Designing a Minibinder against a Putative NTP Pyrophosphohydrolase

The target is a putative NTP pyrophosphohydrolase from Rhodobacterales, and the sequence shown may be one domain of it. Enzymes of this kind cleave nucleoside triphosphates and release pyrophosphate. The binder is a 76-residue minibinder. Every structure and outcome below is computed; none has been tested at the bench.

Target sequence: MLKRYGTPPKRGITYTRRPGAYVILPIEDGILLTYQDGDEREFQLPGGGVDAGEHPIPALHREVIEETGWIISAPRRLGAYKRFVFMPEYDLWAEKICTIYVARPCYRLCDPLEKDHSDHILSIPLAFEVMPNEADREYIRAYFDL

Starting binder sequence: MDPREEVMKRLRNYLKKIGVSPKAIEKVENNLEEALEKFSEDQLVALLRSPDDDLFEALAEFAKENGIAEKFKKES

Predicted structure:
Amino acid sequence: MLKRYGTPPKRGITYTRRPGAYVILPIEDGILLTYQDGDEREFQLPGGGVDAGEHPIPALHREVIEETGWIISAPRRLGAYKRFVFMPEYDLWAEKICTIYVARPCYRLCDPLEKDHSDHILSIPLAFEVMPNEADREYIRAYFDL
Amino acid sequence: MDPREEVMKRLRNYLKKIGVSPKAIEKVENNLEEALEKFSEDQLVALLRSPDDDLFEALAEFAKENGIAEKFKKES
């Protein structure tokens, strides 16, 4: 059973399973992240939802290009966790299954293609301080042996 | 053969191999072309000696060695 982060599921609500793939991108002595300057205004692991019928690895490559402009290689699965959230943009109660990978940034091809995203290379201590997602911070702590 | 065209073909094929969709490849094709314009014919021929799996890393290394690599920005 996957570890749950955040609030427990509400009674009487049917949650739709939404798989997602996200990636830790070590580069030099830091980490490559995306910053979303939209409604959330936060630093995040690059990644996103895996569409029906889509394999997680192709989805990961697509999302990393869109959110950071980078080509990556050698993705390796670290684990997964779940969160129960309301997604207002879809009017949807979701059980988000977040699979976490690690991969190697190879080449910065372009600026992010996704609106309101920018790519950033942060020191590990700074990344840990500014990322709001507890589960992602725990994966970063474990990978970098903090 | 045109080494620039051959490098482009191999970069596109690698992106397909790792699962990047044709639409995503199309969106970045001009960026790939612009990157390769900064390389001499001799450098492009040297890139063709790299295995496909290493080609983007070789591209980055050649750019760095020839003073055309992008600088990383660290934020503390």

The site on the target mixes three kinds of surface. Greasy side chains come from Ile65, Ile71, Leu109, Leu113, Ile121 and Leu122. Acidic ones come from Asp29, Glu66 and Glu114, and basic ones from Arg62, Arg104 and Arg108. His61, Cys106, Tyr107 and His120 lie among them.

The starting binder meets this site with helices 1, 2 and 4 and its C-terminal tail. On helix 1, Ile18 sits against the target's His61. On helix 2, Val28 and Leu32 cover Leu109, and Val28 also reaches Cys110 and Leu113. On helix 4, Phe56 meets Ile71 and Tyr107, Glu57 forms a salt bridge with Arg104, and Leu59 rests on Tyr107. In the tail, Phe72 lies against Trp70 and Glu75 bonds to His120 and Ile121. This design is the first incumbent, and each trial is judged against the incumbent of its moment.

1. Trial 1 swaps Glu29 on helix 2 to alanine and Ala60 on helix 4 to aspartate. For the E29A/A60D variant, we'd expect binding to be weaker than the incumbent's, so the incumbent stays. Residue 29 has no steady target contact before or after. Ala60 only grazes the target's Cys106 and Tyr107, while Asp60 sits firmly against Cys106. Binder residues Asn31 and Glu57 even gain hydrogen bonds, so the contacts don't explain the drop. One possibility is the cost of burying a charge beside Cys106, but the swaps came together.

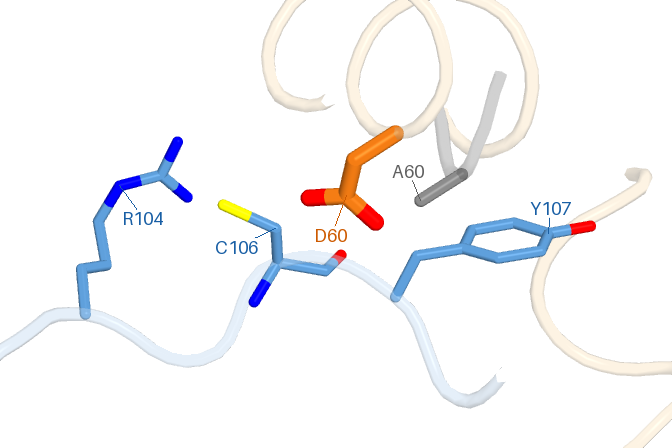
A60D in close-up, with the old side chain in gray, the new one in orange, and the target's Arg104, Cys106 and Tyr107 in blue. Dashes in these pictures mark polar contacts in a single prediction; a bond that most other predictions lack is treated as absent in the text.

2. It is F56W/A60V that is being evaluated in trial 2, both swaps on helix 4, and the resulting binder is predicted to be a far looser binder of the target than the incumbent, which is kept. Phe56 normally lies against the target's Ile71 and Tyr107, with Ala60 brushing Cys106 and Tyr107. With both swaps in place, the model can't settle on a docked arrangement, so there are no new contacts to read. Both new side chains are larger, and crowding is a plausible cause, though neither swap can be blamed alone.

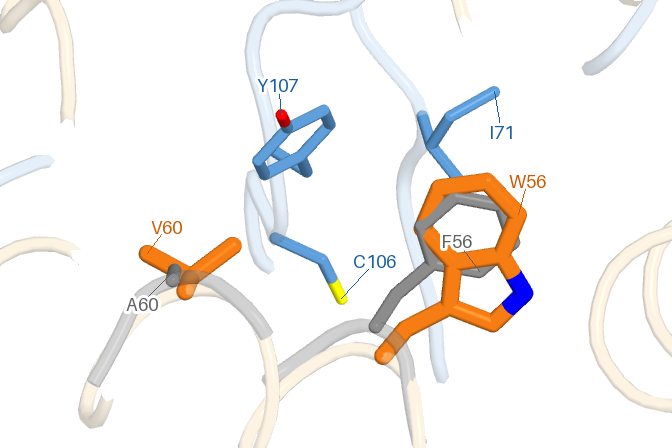
F56W/A60V laid onto the earlier design's pose, with the target's Ile71, Cys106 and Tyr107 drawn.

3. Trial 3 pairs a helix 4 swap with one at the last residue of the tail. A60L/S76M appears, in the model, to impair binding to the target severely, and the incumbent stays. Ala60 is the small residue near Cys106 and Tyr107; Ser76 lightly touches the target's Ser123 and Leu126. Once again the prediction yields no reliable pose. Leucine is much bulkier than alanine, so a clash near Cys106 is possible, but the methionine at 76 can't be ruled out as a contributor.

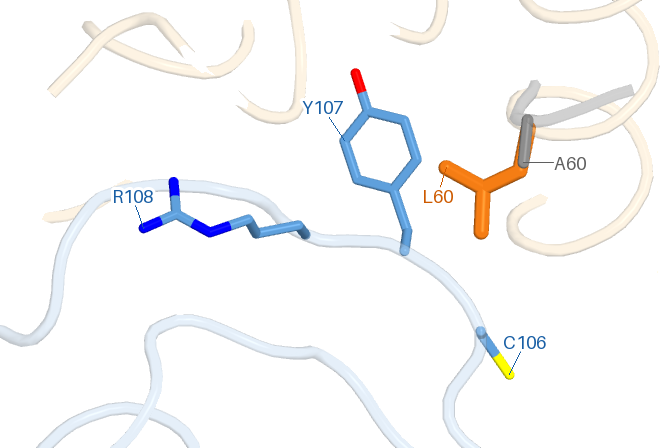
A60L laid onto the earlier design's pose, with the target's Cys106, Tyr107 and Arg108 drawn.

4. Trial 4 trims one carbon from a helix 1 side chain. Bearing the I18V substitution, the binder is predicted to bind the target less strongly, and the incumbent holds. Ile18 rests on the target's His61. In a shifted pose, Val18 leans on Arg62 instead, and its backbone hydrogen-bonds to that residue. Elsewhere the binder's Glu61 gains a salt bridge with Arg104, and Asn31 bonds to the backbone of Leu109. These gains don't account for a weaker result; the smaller side chain's loss of greasy surface may be part of it.

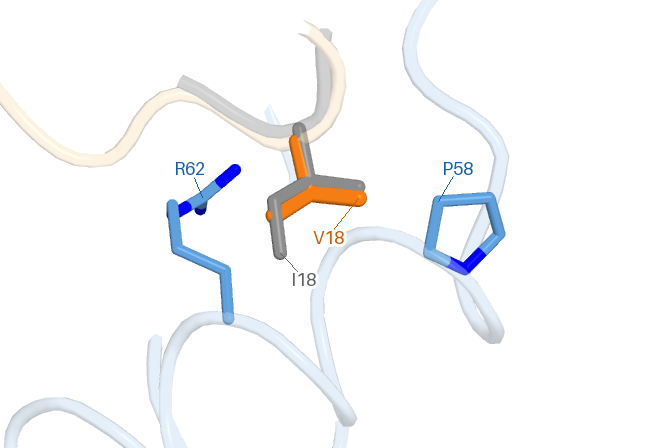
I18V, with the old binder laid onto the new pose and the target's Pro58 and Arg62 drawn.

5. Trial 5 returns to the end of the tail, alone this time, with S76N. Modeling suggests that, upon this swap, the binder retains its affinity for the target, and the incumbent is not replaced. Ser76 makes slight contact with the target's Ser123 and Leu126; Asn76 keeps only the light touch on Leu126. Both side chains are small and polar, and neither makes a firm contact, which probably explains why so little changes.

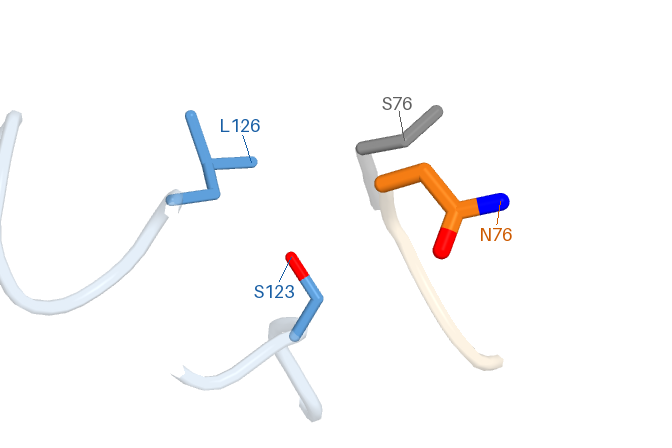
S76N in close-up, with the target's Ser123 and Leu126 drawn.

6. Trial 6 cuts a helix 1 side chain down to a methyl group. For the L15A variant, we'd expect binding to be weaker than the incumbent's, which stays in place. Leu15 makes a marginal contact with the target's Ile71, and Ala15 makes none. The pose shifts as well: Ile18 leaves His61, Glu57 loses its salt bridge with Arg104, and Leu59 leaves Tyr107. Some contacts appear in exchange, including Ala24 against Leu113. The likely reason for the drop is lost hydrophobic bulk, which may help hold helix 1 in position.

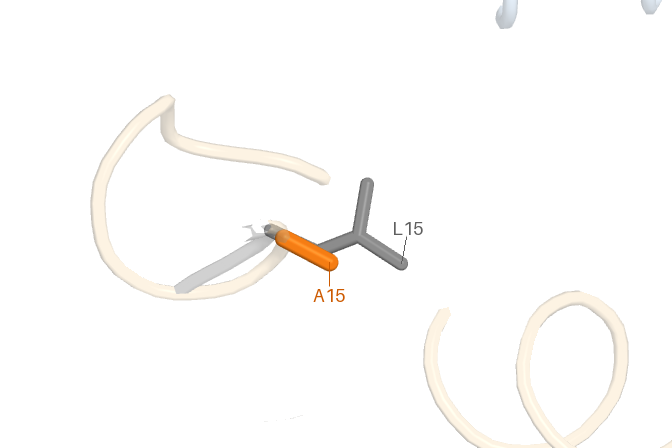
L15A, with the old binder laid onto the new pose; no target residue is close enough to be drawn.

7. It is F72L that is being evaluated in trial 7, a swap in the tail, and the resulting binder is predicted to be as tight a binder of the target as the incumbent, which therefore stays. Phe72 lies against the target's Trp70, an aromatic pairing that looks valuable on paper. Leu72 has no steady contact at all. Since the predicted strength holds, the inference is that the Trp70 contact contributes little in this design.

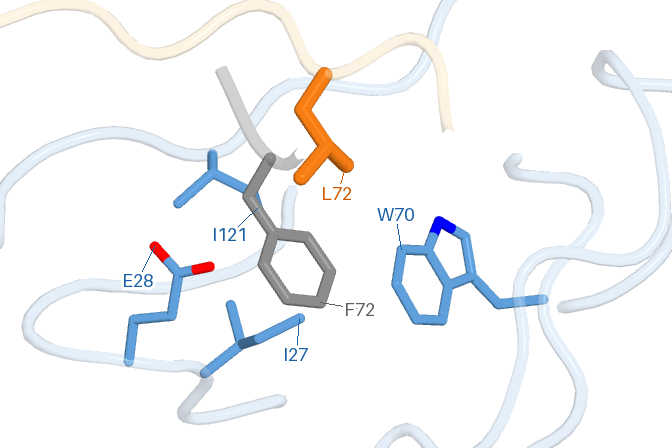
F72L in close-up, with the target's Ile27, Glu28, Trp70 and Ile121 drawn.

8. Trial 8 changes helix 1 and helix 2 together. L15I/K27W appears, in the model, to impair binding to the target severely, so the incumbent remains. Leu15 sits at the edge of Ile71, and Lys27 just reaches the target's Leu113. With both swaps, no dependable docked pose emerges. Tryptophan is far bulkier than lysine and may not fit beside Leu113, but the reshaped side chain at 15 changed at the same time, so the cause stays open.

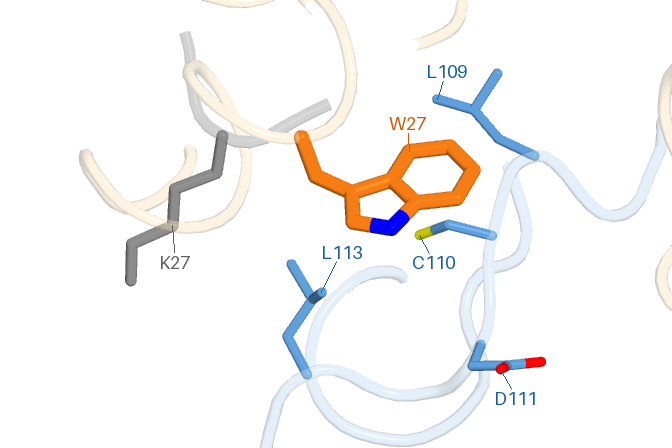
K27W in close-up, with the target's Leu109, Cys110, Asp111 and Leu113 drawn.

9. Trial 9 shortens an acid on helix 4 and reverses a charge in the tail. Bearing the E57D/E75K substitutions, the binder is predicted to bind the target with unchanged strength, and the incumbent stays. Asp57 keeps the salt bridge with the target's Arg104 but gives up contact with Cys106. Lys75 loses the hydrogen bond to His120, yet keeps its backbone pairing with Ile121 and still covers Leu122. The retained negative charge opposite Arg104 plausibly helps, though two joint swaps could also offset each other.

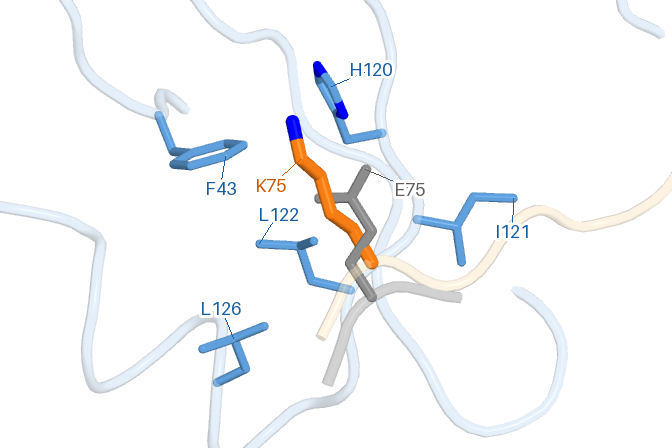
E75K in close-up, with the target's Phe43, His120, Ile121, Leu122 and Leu126 drawn.

10. Trial 10 trims a helix 2 side chain with L32V. Modeling suggests that, upon this swap, the binder loses affinity for the target, and the incumbent holds. Leu32 and Val32 both lie against the target's Leu109, and the binder's Tyr14 even gains a hydrogen bond to His61. The contact list therefore doesn't show the loss. Valine does offer less greasy surface than leucine, which may be why.

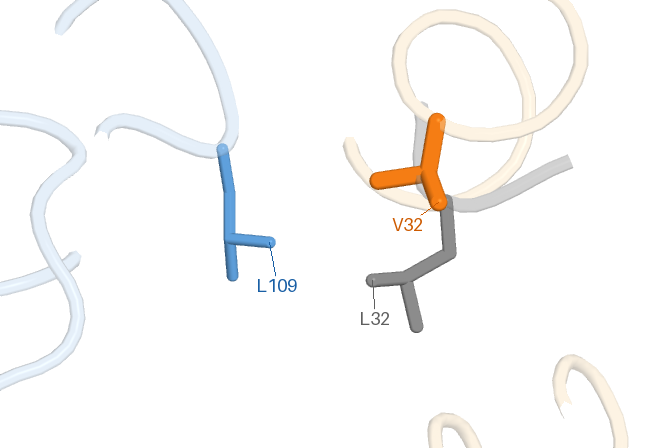
L32V in close-up, with the target's Leu109 drawn.

11. Trial 11 puts a long, positively charged side chain on helix 2. For the A24K variant, we'd expect binding to be far stronger than the incumbent's, and it becomes the new incumbent. Ala24 has no steady target contact. Lys24 forms salt bridges with the target's Glu66 and Glu114 and also lies along Leu113, while Ile18 gains contact with Pro58. The natural inference is charge complementarity: a positive group now faces two acids that had no partner there.

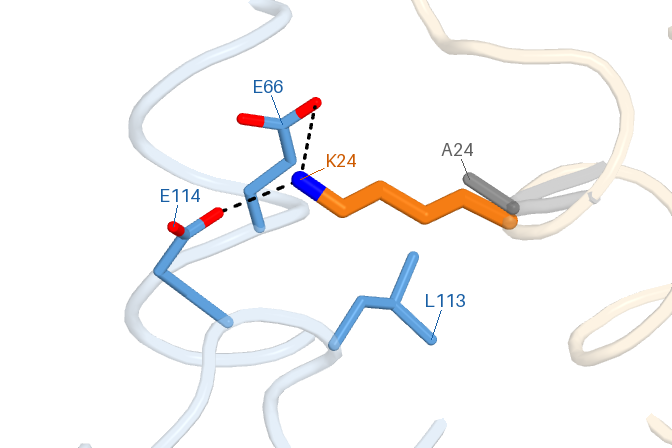
A24K, with the old binder laid onto the new pose and the target's Glu66, Leu113 and Glu114 drawn.

12. It is A69T that is being evaluated in trial 12, now on the background carrying Lys24, and the resulting binder is predicted to be a looser binder of the target than the incumbent, which stays. Ala69, in the loop after helix 4, skims the target's Tyr107; Thr69 skims Cys106 and Tyr107. The losses lie further along the tail, where Lys74 drops its salt bridge with Asp29 and its contact with Ile121, and Glu75 leaves Leu122. Losing that charge pair may account for the drop, though the contacts don't show why this swap disturbs the tail.

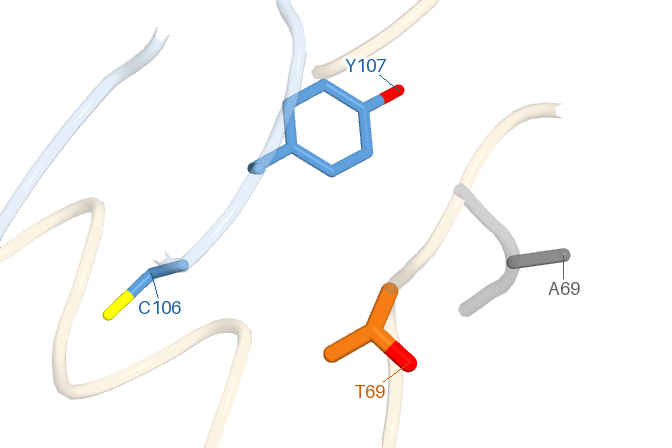
A69T in close-up, with the target's Cys106 and Tyr107 drawn.

13. Trial 13 adds one carbon at the middle of helix 2. V28I appears, in the model, to improve binding to the target, and the new incumbent carries both Lys24 and Ile28. Residue 28 lies against the target's Cys110 and Leu113 before and after. Elsewhere, the side chains of Glu57 and Lys64 gain hydrogen bonds to the backbone of the target's Ala74 and Pro105. Isoleucine's extra hydrophobic surface in a greasy spot is a reasonable explanation.

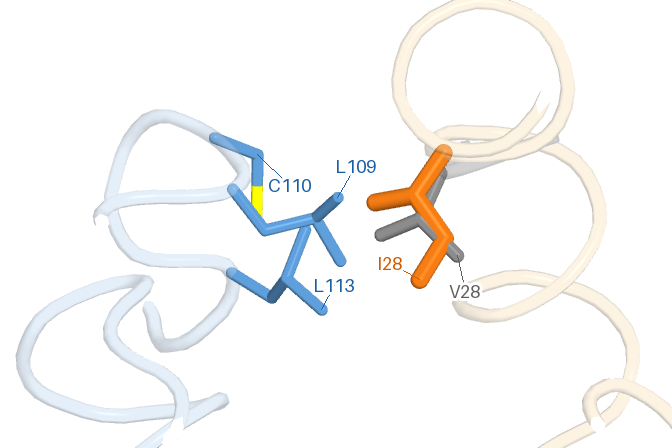
V28I in close-up, with the target's Leu109, Cys110 and Leu113 drawn.

14. Trial 14 lengthens the last side chain of the tail. Bearing the S76Q substitution, the binder is predicted to bind the target with unchanged strength, and the incumbent stays. Ser76 and Gln76 alike make only glancing contact with the target's Ser123 and Leu126, while the binder's Glu61 now lies against Arg104. The longer polar side chain seems to find no firm partner here.

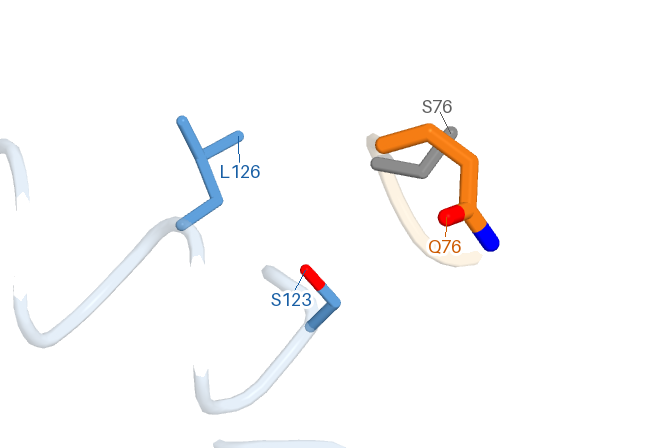
S76Q in close-up, with the target's Ser123 and Leu126 drawn.

15. Trial 15 places two phenylalanines side by side on helix 1. Modeling suggests that, upon Y14F/L15F, the binder gains affinity for the target, and this variant becomes the incumbent. Tyr14 had merely brushed His61, and Phe14 now sits firmly against it. Leu15 had a faint contact with Ile65; Phe15 covers Ile65, Ile71 and Leu109. There are costs, since Asn31 loses its hydrogen bond to the backbone of Leu109 and Leu32 leaves that residue. Larger aromatic surface over greasy neighbors likely outweighs them, but the two swaps weren't separated.

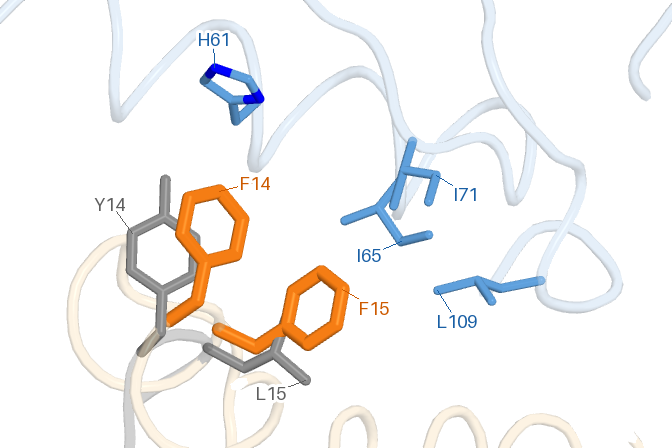
Y14F/L15F in close-up, with the target's His61, Ile65, Ile71 and Leu109 drawn.

16. Trial 16 strips the side chain from Ala60 on helix 4 and changes Lys71 in the following loop to histidine. For the A60G/K71H variant, we'd expect binding to be on par with the incumbent's, which is kept. Ala60 rests on the target's Cys106; Gly60 just skims Cys106 and Tyr107. Residue 71 has no steady contact either way. Ile28 trades Ile65 for Leu109, and Glu57 gains Cys106. Alanine's methyl group is small, so there was probably little to lose.

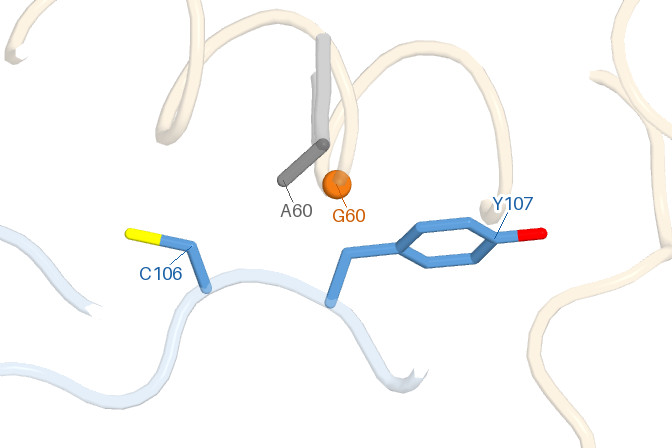
A60G in close-up, with the target's Cys106 and Tyr107 drawn.

The overall best is the design from trial 15, carrying Y14F, L15F, A24K and V28I. It is predicted to bind far more strongly than the starting design, through a confidently modeled interface.

Final binder sequence: MDPREEVMKRLRNFFKKIGVSPKKIEKIENNLEEALEKFSEDQLVALLRSPDDDLFEALAEFAKENGIAEKFKKES

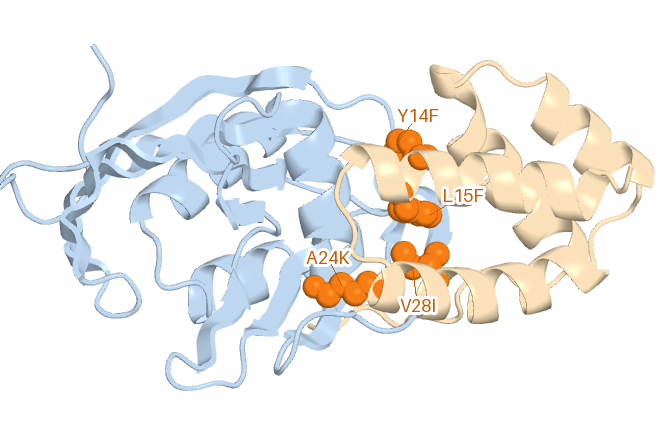
The whole final complex, with the target in pale blue, the binder in pale orange, and the side chains that differ from the start as orange spheres.

What does this target want from a binder? The predictions favor a greasy face on helices 1 and 2. Position 15 wants bulk: alanine is predicted to weaken binding, and phenylalanine, tested with Phe14, to strengthen it. Position 18 favors isoleucine over valine, position 28 does the same, and position 32 favors leucine over valine.

Position 24 wants a positive charge facing Glu66 and Glu114, the clearest single lesson here. Position 57 suits an acid opposite Arg104; aspartate also seems to serve, though it was tried only alongside a tail swap.

Position 60, near Cys106 and Tyr107, is best kept small. Glycine is tolerated, while aspartate, valine and leucine all accompany losses, each with a partner swap that shares the doubt. Tryptophan at 56 or 27 is a risk for the same reason, and equally unproven alone.

In the tail, alanine at 69 is favored over threonine, and Lys74 is worth keeping for its salt bridge with Asp29. Positions 72 and 76 look forgiving: leucine at 72, and asparagine or glutamine at 76, are predicted to change little. Effort is better spent on the helices.